The target is acylphosphatase-1-like isoform X1 from Polyphaga, or possibly one domain of it.

Target sequence: MVNSKFCLLFVFLGLKLSENEKVSDMNSDDKLFSVKFEIYGRVQGVFFRKYTQSEATKLGVKGWCRNTDRDTVEGTLEGSKKRLNAMKHWLQTKGSPKSRIDRAVFQDEHEIEGFTFDGFTSRSTVLVSEFHRTNQLSHIFG

Starting binder sequence: MSIEDLDVDKYIEKAVELYKKNPGDHEEDVIGFFLYESREYFTQEEKNIFKYIFAKRREEYGKGELSPETFREILKKAYRDAKREVRRRRSQ

The predicted pose of the binder on its target:
């Protein structure tokens, strides 16, 4: 004979733990963090940056991303710990519809006093000044 | 396989069709698609050479959205120039 009040007590206790974690998460949500990322896999030529911008905007995560000359996508994320964890999860497991995520690297996570970016932007690849300065290709453009 | 072995017209037309379907500032993604689909013909260095050449040729047309026809022509020019550069480096 299973006591229904006993089952309700476990549910109530579980709810209390969830509420305490929510309060702790809300207190953590007042703090902002910055983290750098780099995503490896089939992530260029699959509109990965477009979908990354869309997801970051949806989550309230600020920062930027761009394609690298290593066939990766890199960038910076700014937001509360909760929002960054959601964004990291998306970057690790989902990405754009045609992408394949082989590895996600997150580095240099630290607390910041306020946002340094206005929204989340998808940057065009900026050619490295070193590459252009060497003039390896100047003869083509004449 | 090498950049010399590429049946480029096939891949350029795939990229142009993708470009037509994605209006706006998505040129870099379409270029990435071209390079991914043809990846067996490019080393990473050659992809970077192509990207640089495309970007420099693109600058000649200003900041506005390109017609699909102009986009195709820039792709063709960038491929020819990249292929020439690869040949030049092999001669050294």
């Amino acid at each position: 004979m299973v006591n229904s009040k006993f089952c309700l007590l476990f549910v109530f206790l579980g709810l209390k733990l969830s509420e305490n974690e929510k309060v702790s998460d809300m207190n953590s949500d007042d703090k902002l963090f910055s983290v750098k990322f780099e995503i490896y896999g089939r992530v260029q030529g699959v509109f990965f940056r477009k979908y990354t911008q869309s997801e970051a905007t949806k989550l309230g995560v600020k920062g930027w991303c761009r394609n690298t000359d290593r066939d990766t996508v890199e960038g910076t994320l700014e937001g509360s710990k909760k929002r960054l964890n959601a964004m990291k999860h998306w970057l690790q497991t989902k990405g754009s519809p045609k992408s394949r995520i082989d590895r996600a690297v997150f580095q240099d996570e630290h607390e910041i006093e306020g946002f340094t970016f206005d929204g989340f932007t998808s940057r065009s690849t900026v050619l490295v000044s070193e590459f252009h300065r060497t003039n390896q290709l100047s003869h083509i453009f004449g | 396989m090498s950049i010399e072995d590429l049946d480029v017209d096939k891949y350029i037309e795939k990229a142009v069709e993708l470009y037509k379907k994605n209006p706006g500032d998505h040129e870099e993604d379409v270029i990435g698609f071209f390079l991914y689909e043809s990846r067996e013909y490019f080393t990473q260095e050659e992809k970077n050479i192509f990207k640089y050449i495309f970007a420099k040729r693109r600058e000649e047309y200003g900041k506005g959205e390109l017609s699909p026809e102009t986009f195709r022509e820039i792709l063709k020019k960038a491929y020819r120039d990249a292929k020439r550069e690869v040949r030049r480096r092999r001669s050294q």

Every structure and every change in binding described here is a computed prediction, not a measurement.

The first design makes the change N48L in the binder's third helix, and its predicted bond with the target is about as strong as the starting design's. N48 hydrogen-bonds to the backbone of the target's D69. Leucine cannot, but it still rests against D69 and also reaches the target's F131. The new hydrophobic contact may offset the lost polar one, and the starting design remains the running best.

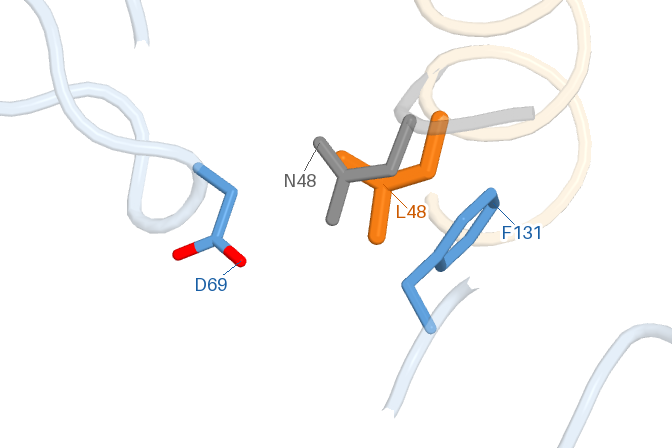
N48L beside the target's D69 and F131, with the old side chain in gray, the new one in orange and target residues in blue. Each close-up shows one of several predicted models, with close polar atoms joined by dashes; the description keeps to bonds found in a majority of the models.

With E28R, in the second helix, the binder is expected to bind far less avidly. E28 forms a salt bridge with the target's R49, lies against S124 and hydrogen-bonds to T125, including its backbone. With arginine there, no reliable bound structure emerges. Placing a positive charge beside R49 probably turns attraction into repulsion.

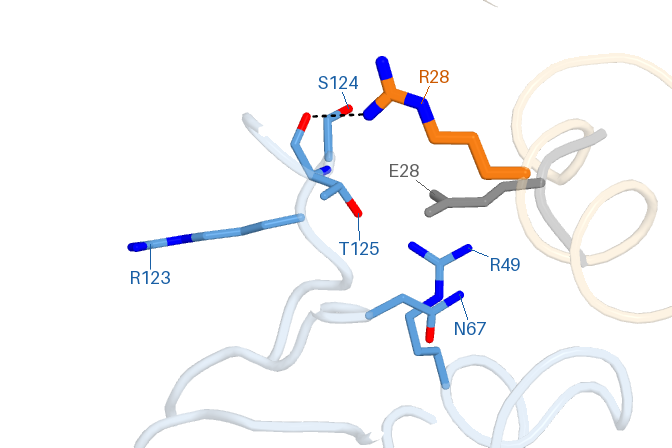
E28R with the target's R49, N67, R123, S124 and T125.

Against the target, F33W makes for a worse predicted binder. F33, in the second helix, sits against the target's G45, and the tryptophan variant cannot be placed on the target with confidence. Glycine lets a neighbor come right up to the backbone, so there may be no room for a larger ring.

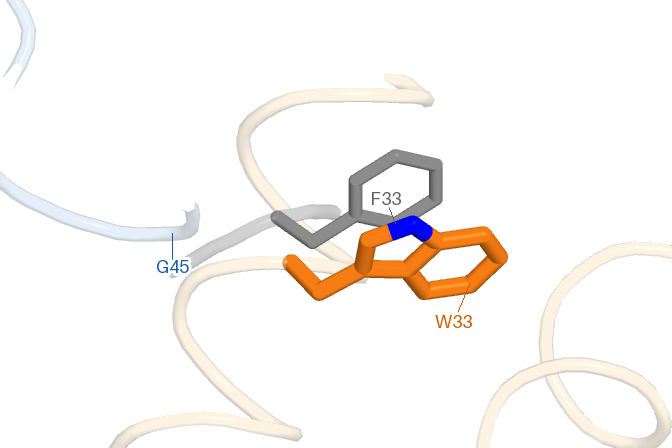
F33W next to the target's G45.

In the E60K variant, the modelled bond is about as strong as in the running best. Neither side chain at this third-helix position keeps steady contact with the target, which is probably why reversing the charge matters so little. E60 stays.

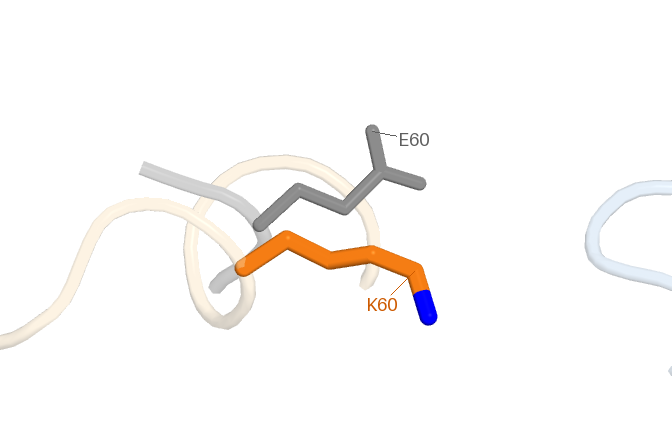
E60K, with no target residue close enough to be drawn.

With E28F, the prediction is for much weaker binding, and no dependable complex emerges. A phenyl ring can supply neither the salt bridge to the target's R49 nor the side-chain hydrogen bonds to T125. Since an uncharged replacement also fares badly, the glutamate's own interactions seem to matter, beyond simply avoiding repulsion.

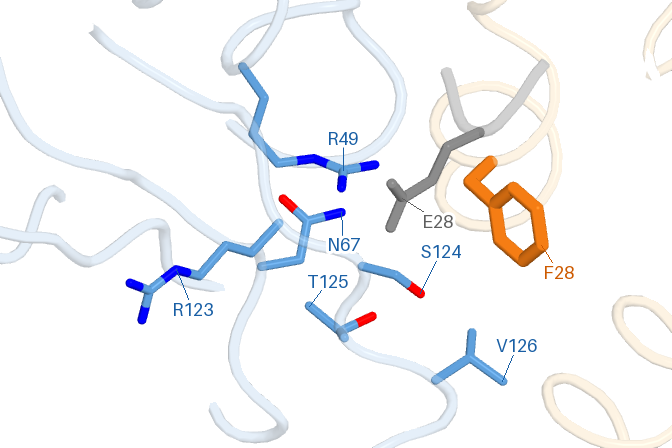
E28F with the target's R49, N67 and R123 through V126.

A82F, in the fourth helix, makes for a better binder in the prediction. Neither alanine nor phenylalanine steadily touches the target. Elsewhere, the binder's E28 gains a hydrogen bond to the target's N67, while F33 loses contact with G45 and the binder's Q44 loses its hydrogen bonds to D69 and D71. These shifts do not clearly explain the gain, though the ring might alter how the binder's helices fit together. A82F joins the running best.

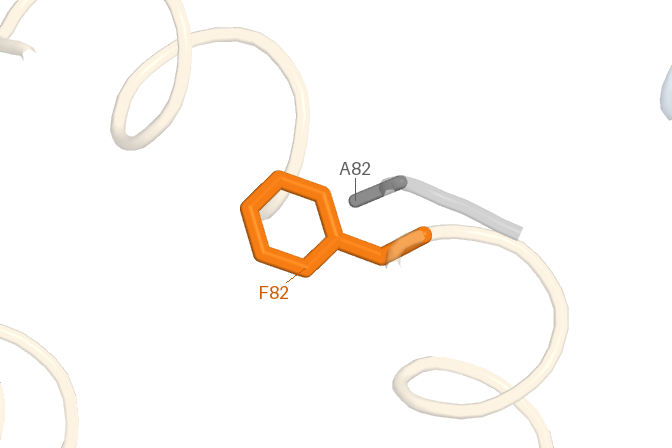
A82F, with no target residue near enough to show.

In the R89Q variant, the computed bond is weaker than in the running best. R89, in the fourth helix, hydrogen-bonds to the backbone of the target's N135, whereas glutamine only grazes Q136 and L137. The binder's Y52 trades the target's F131 and H132 for R133 and T134, E45 gains a salt bridge to R133, and E28 loses its bond to N67. With so much moving, no single cause stands out, and R89 stays.

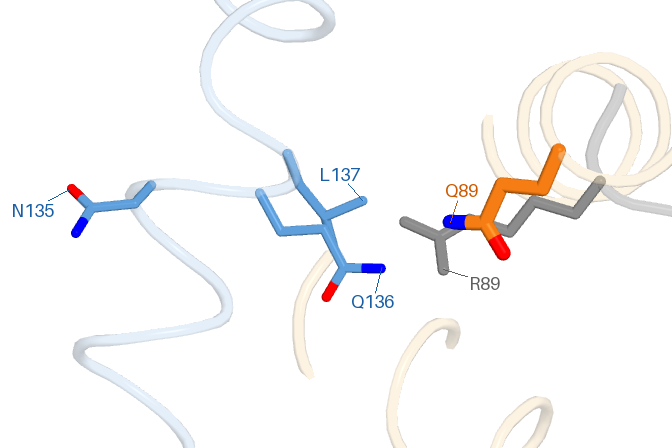
R89Q near the target's N135, Q136 and L137.

With E28D, the binder is predicted to bind far less avidly. Aspartate keeps the salt bridge to the target's R49 but loses the contact with S124 and the hydrogen bonds to N67 and T125. The neighboring binder residue D29 also loses a hydrogen bond to the backbone of the target's F47. Taken with the arginine and phenylalanine results, this suggests that position 28 needs both glutamate's charge and its reach.

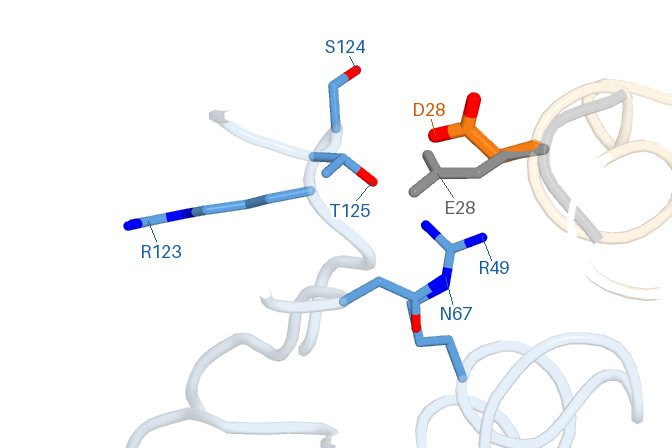
E28D with the target's R49, N67, R123, S124 and T125.

Changing the binder's third helix by Q44R makes for a better predicted binder. In the running best, this glutamine only brushes the target's D69 and D71. Arginine lies against R70 and D71 and forms a salt bridge with D71. A long, positive side chain seems well suited to this acidic residue, and the change is carried forward.

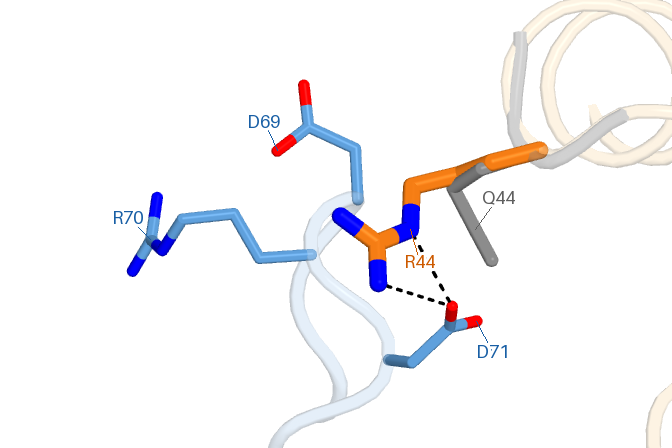
The binder's Q44R beside the target's D69, R70 and D71.

In the D29N variant, the predicted bond is far weaker than in the running best. D29, in the second helix, forms a salt bridge with the target's R49, touches F47 and hydrogen-bonds to its backbone. Asparagine is nearly the same size but neutral, and it yields no trustworthy bound structure. The negative charge is the likely missing ingredient.

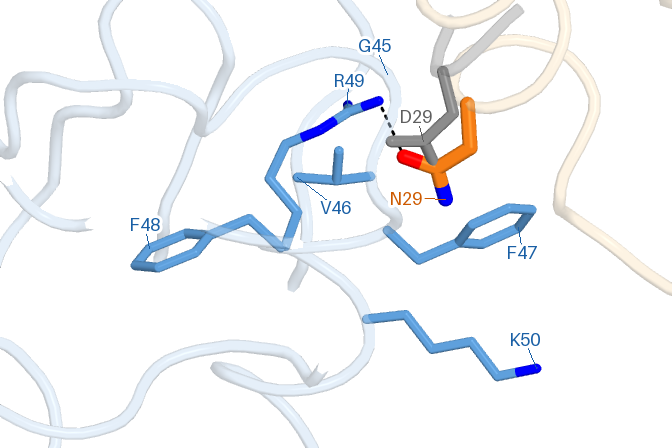
D29N with the target's G45 through K50.

With R89L, the binder may well bind just about as before, according to the prediction. Leucine gives up the hydrogen bond to the target's N135 and makes no steady contact of its own, while the binder's Y52 again moves from F131 and H132 toward R133 and T134. Glutamine caused similar shifts and did worse, so these contacts do not explain the difference. The N135 bond appears dispensable, but the running best keeps R89.

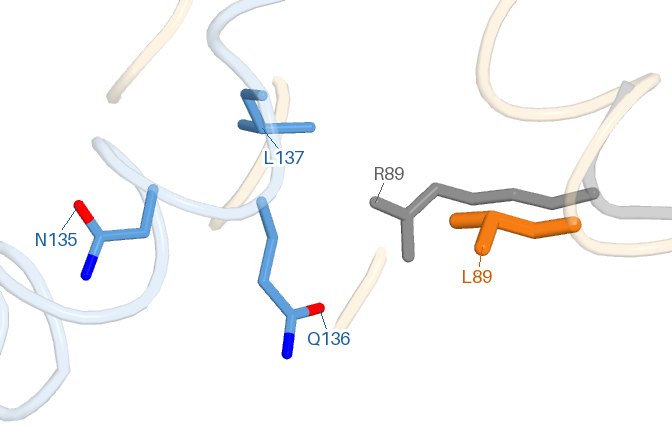
R89L near the target's N135, Q136 and L137.

Against the target, D29E is predicted to make a better binder. Glutamate keeps the salt bridge to the target's R49 and the contacts with F47, and adds hydrogen bonds to the backbone of G45 and V46, although the binder's E28 loses its bond to N67. Backbone NH groups in a loop can cradle a carboxylate, and the extra carbon probably carries the charge deeper into this one. D29E enters the running best.

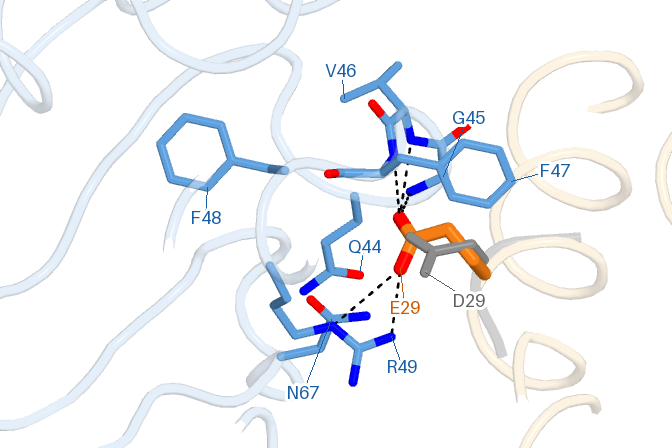
D29E with the target's Q44 through R49 and N67.

In the A55L variant, the modelled bond is much weaker than in the running best. A55, in the third helix, only skims the target's L127, and leucine makes no steady contact at all. The binder's R44 sits less closely against the target's D71 and I49 loses L137, while R88 gains a hydrogen bond to H139. The added bulk may nudge the helix out of place, though the contacts hardly account for so large a drop.

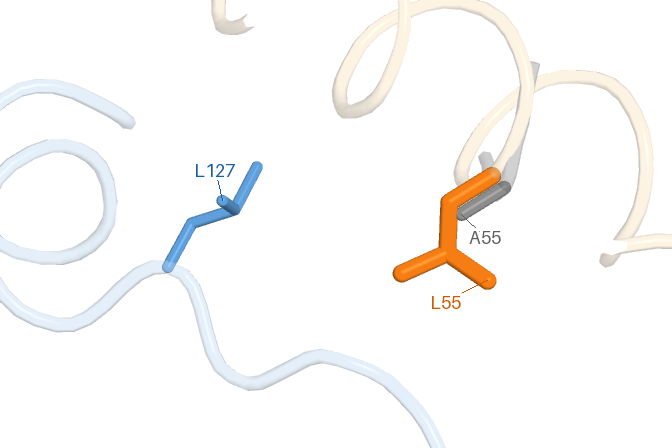
A55L near the target's L127.

With L18K, in the first helix, the binder is expected to hold the target far less tightly. L18 rests against the ring of the target's F47, and the lysine variant has no convincing bound arrangement. A charged side chain is probably a poor cover for this hydrophobic surface.

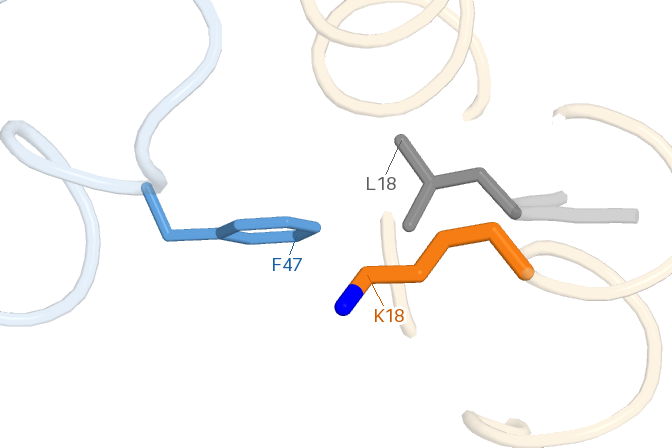
L18K next to the target's F47.

G32A, in the second helix, makes for a better binder in the computed comparison. Glycine scarcely meets the target's G45, while alanine's methyl group settles against the target's Q44. The binder's E29 gains a hydrogen bond to N67, though Y52 and R89 lose theirs to H132 and N135. Alanine may fill a small gap, and it also favors a helix more than glycine does. The running best takes on G32A.

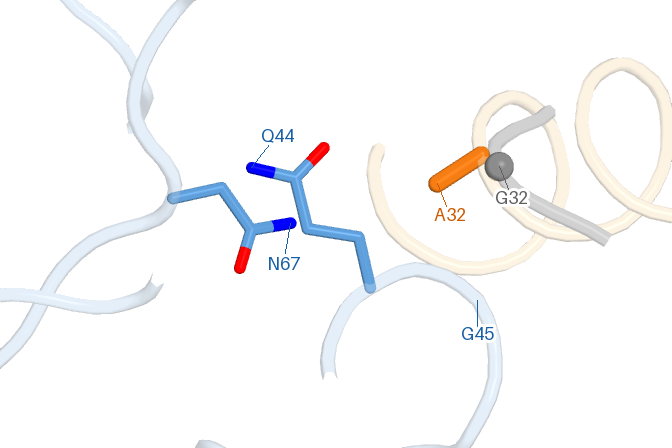
G32A with the target's Q44, G45 and N67.

In the A32K variant, the predicted bond is far weaker than in the running best. Lysine keeps the contact with the target's Q44 and adds a hydrogen bond to it, and a few contacts appear elsewhere, including with the target's K50. But the binder's K47 loses its salt bridge to D71, E28 loses S124, and R44 loses R70. A space that suits a methyl group may be too tight for a long, charged side chain.

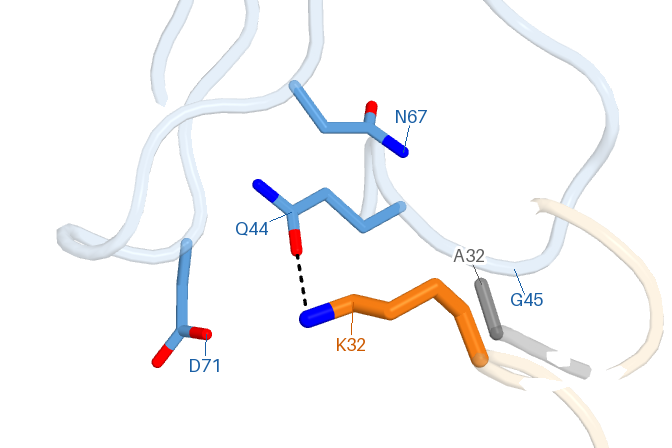
A32K with the target's Q44, G45, N67 and D71.

With R44F, the binder is predicted to bind less avidly. Phenylalanine touches the target's D71 but cannot form arginine's salt bridge, and the contact with R70 disappears. Arginine has outperformed both glutamine and phenylalanine, which points to charge pairing as its advantage, and it stays.

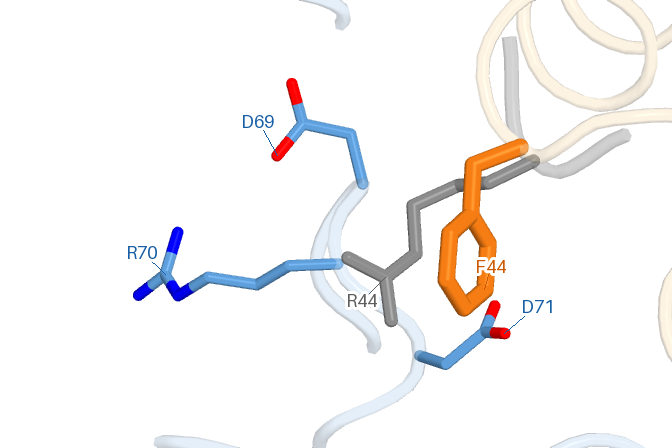
R44F beside the target's D69, R70 and D71.

Against the target, I49K leaves predicted binding essentially unchanged. I49, in the third helix, lies against the target's L137, while lysine finds no steady partner. The binder's Y52 and K56 also lose contact with F141, and I53 with I140. That these losses cost so little hints that this patch is forgiving. The change is not kept.

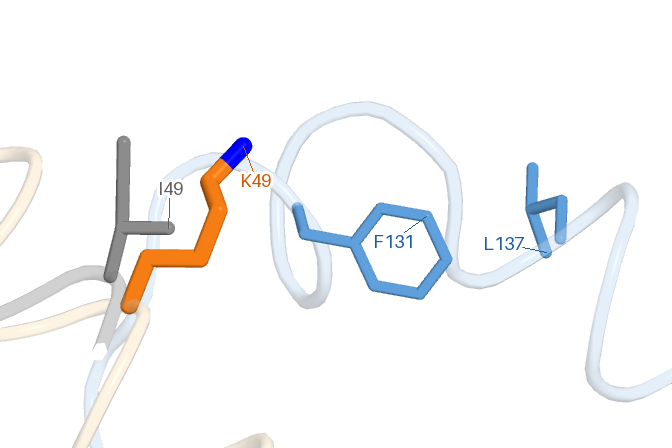
I49K near the target's F131 and L137.

The best design overall combines A82F, Q44R, D29E and G32A. It is predicted to bind far better than the starting design, with a confidently modelled interface.

Final binder sequence: MSIEDLDVDKYIEKAVELYKKNPGDHEEEVIAFFLYESREYFTREEKNIFKYIFAKRREEYGKGELSPETFREILKKAYRDFKREVRRRRSQ

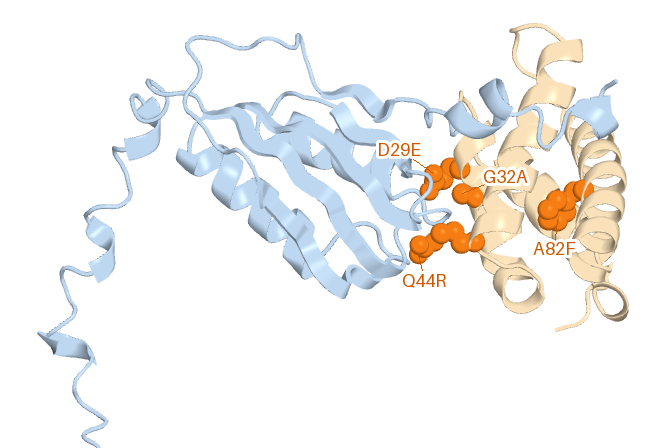
The whole final complex, with the target in pale blue, the binder in pale orange and the side chains that differ from the start as orange spheres.

Above all, the predictions favor a pair of glutamates at binder positions 28 and 29, both paired with the target's R49. E28 also reaches S124 and T125, while E29 binds the backbone of the G45 to F47 loop. Around them, the preference is for hydrophobic leucine at 18 against the target's F47, small alanine at 32 against the target's Q44, and phenylalanine rather than tryptophan at 33 against G45. Arginine is favored at 44, where it joins the binder's K47 in pairing with the target's D71. Phenylalanine at 82 helps without steadily touching the target.

The final model also places the binder's Y36 and E37 against the target's R42, and Y52 and I53 on the hydrophobic patch formed by L127, F131, L137, I140 and F141, though none of these binder positions is varied. Positions 48, 49 and 60 tolerate the changes tried, and 89 accepts leucine better than glutamine. The predictions weigh most heavily against shortening E28, removing the negative charge at 28 or 29, putting lysine at 18 or 32, and adding bulk at 55.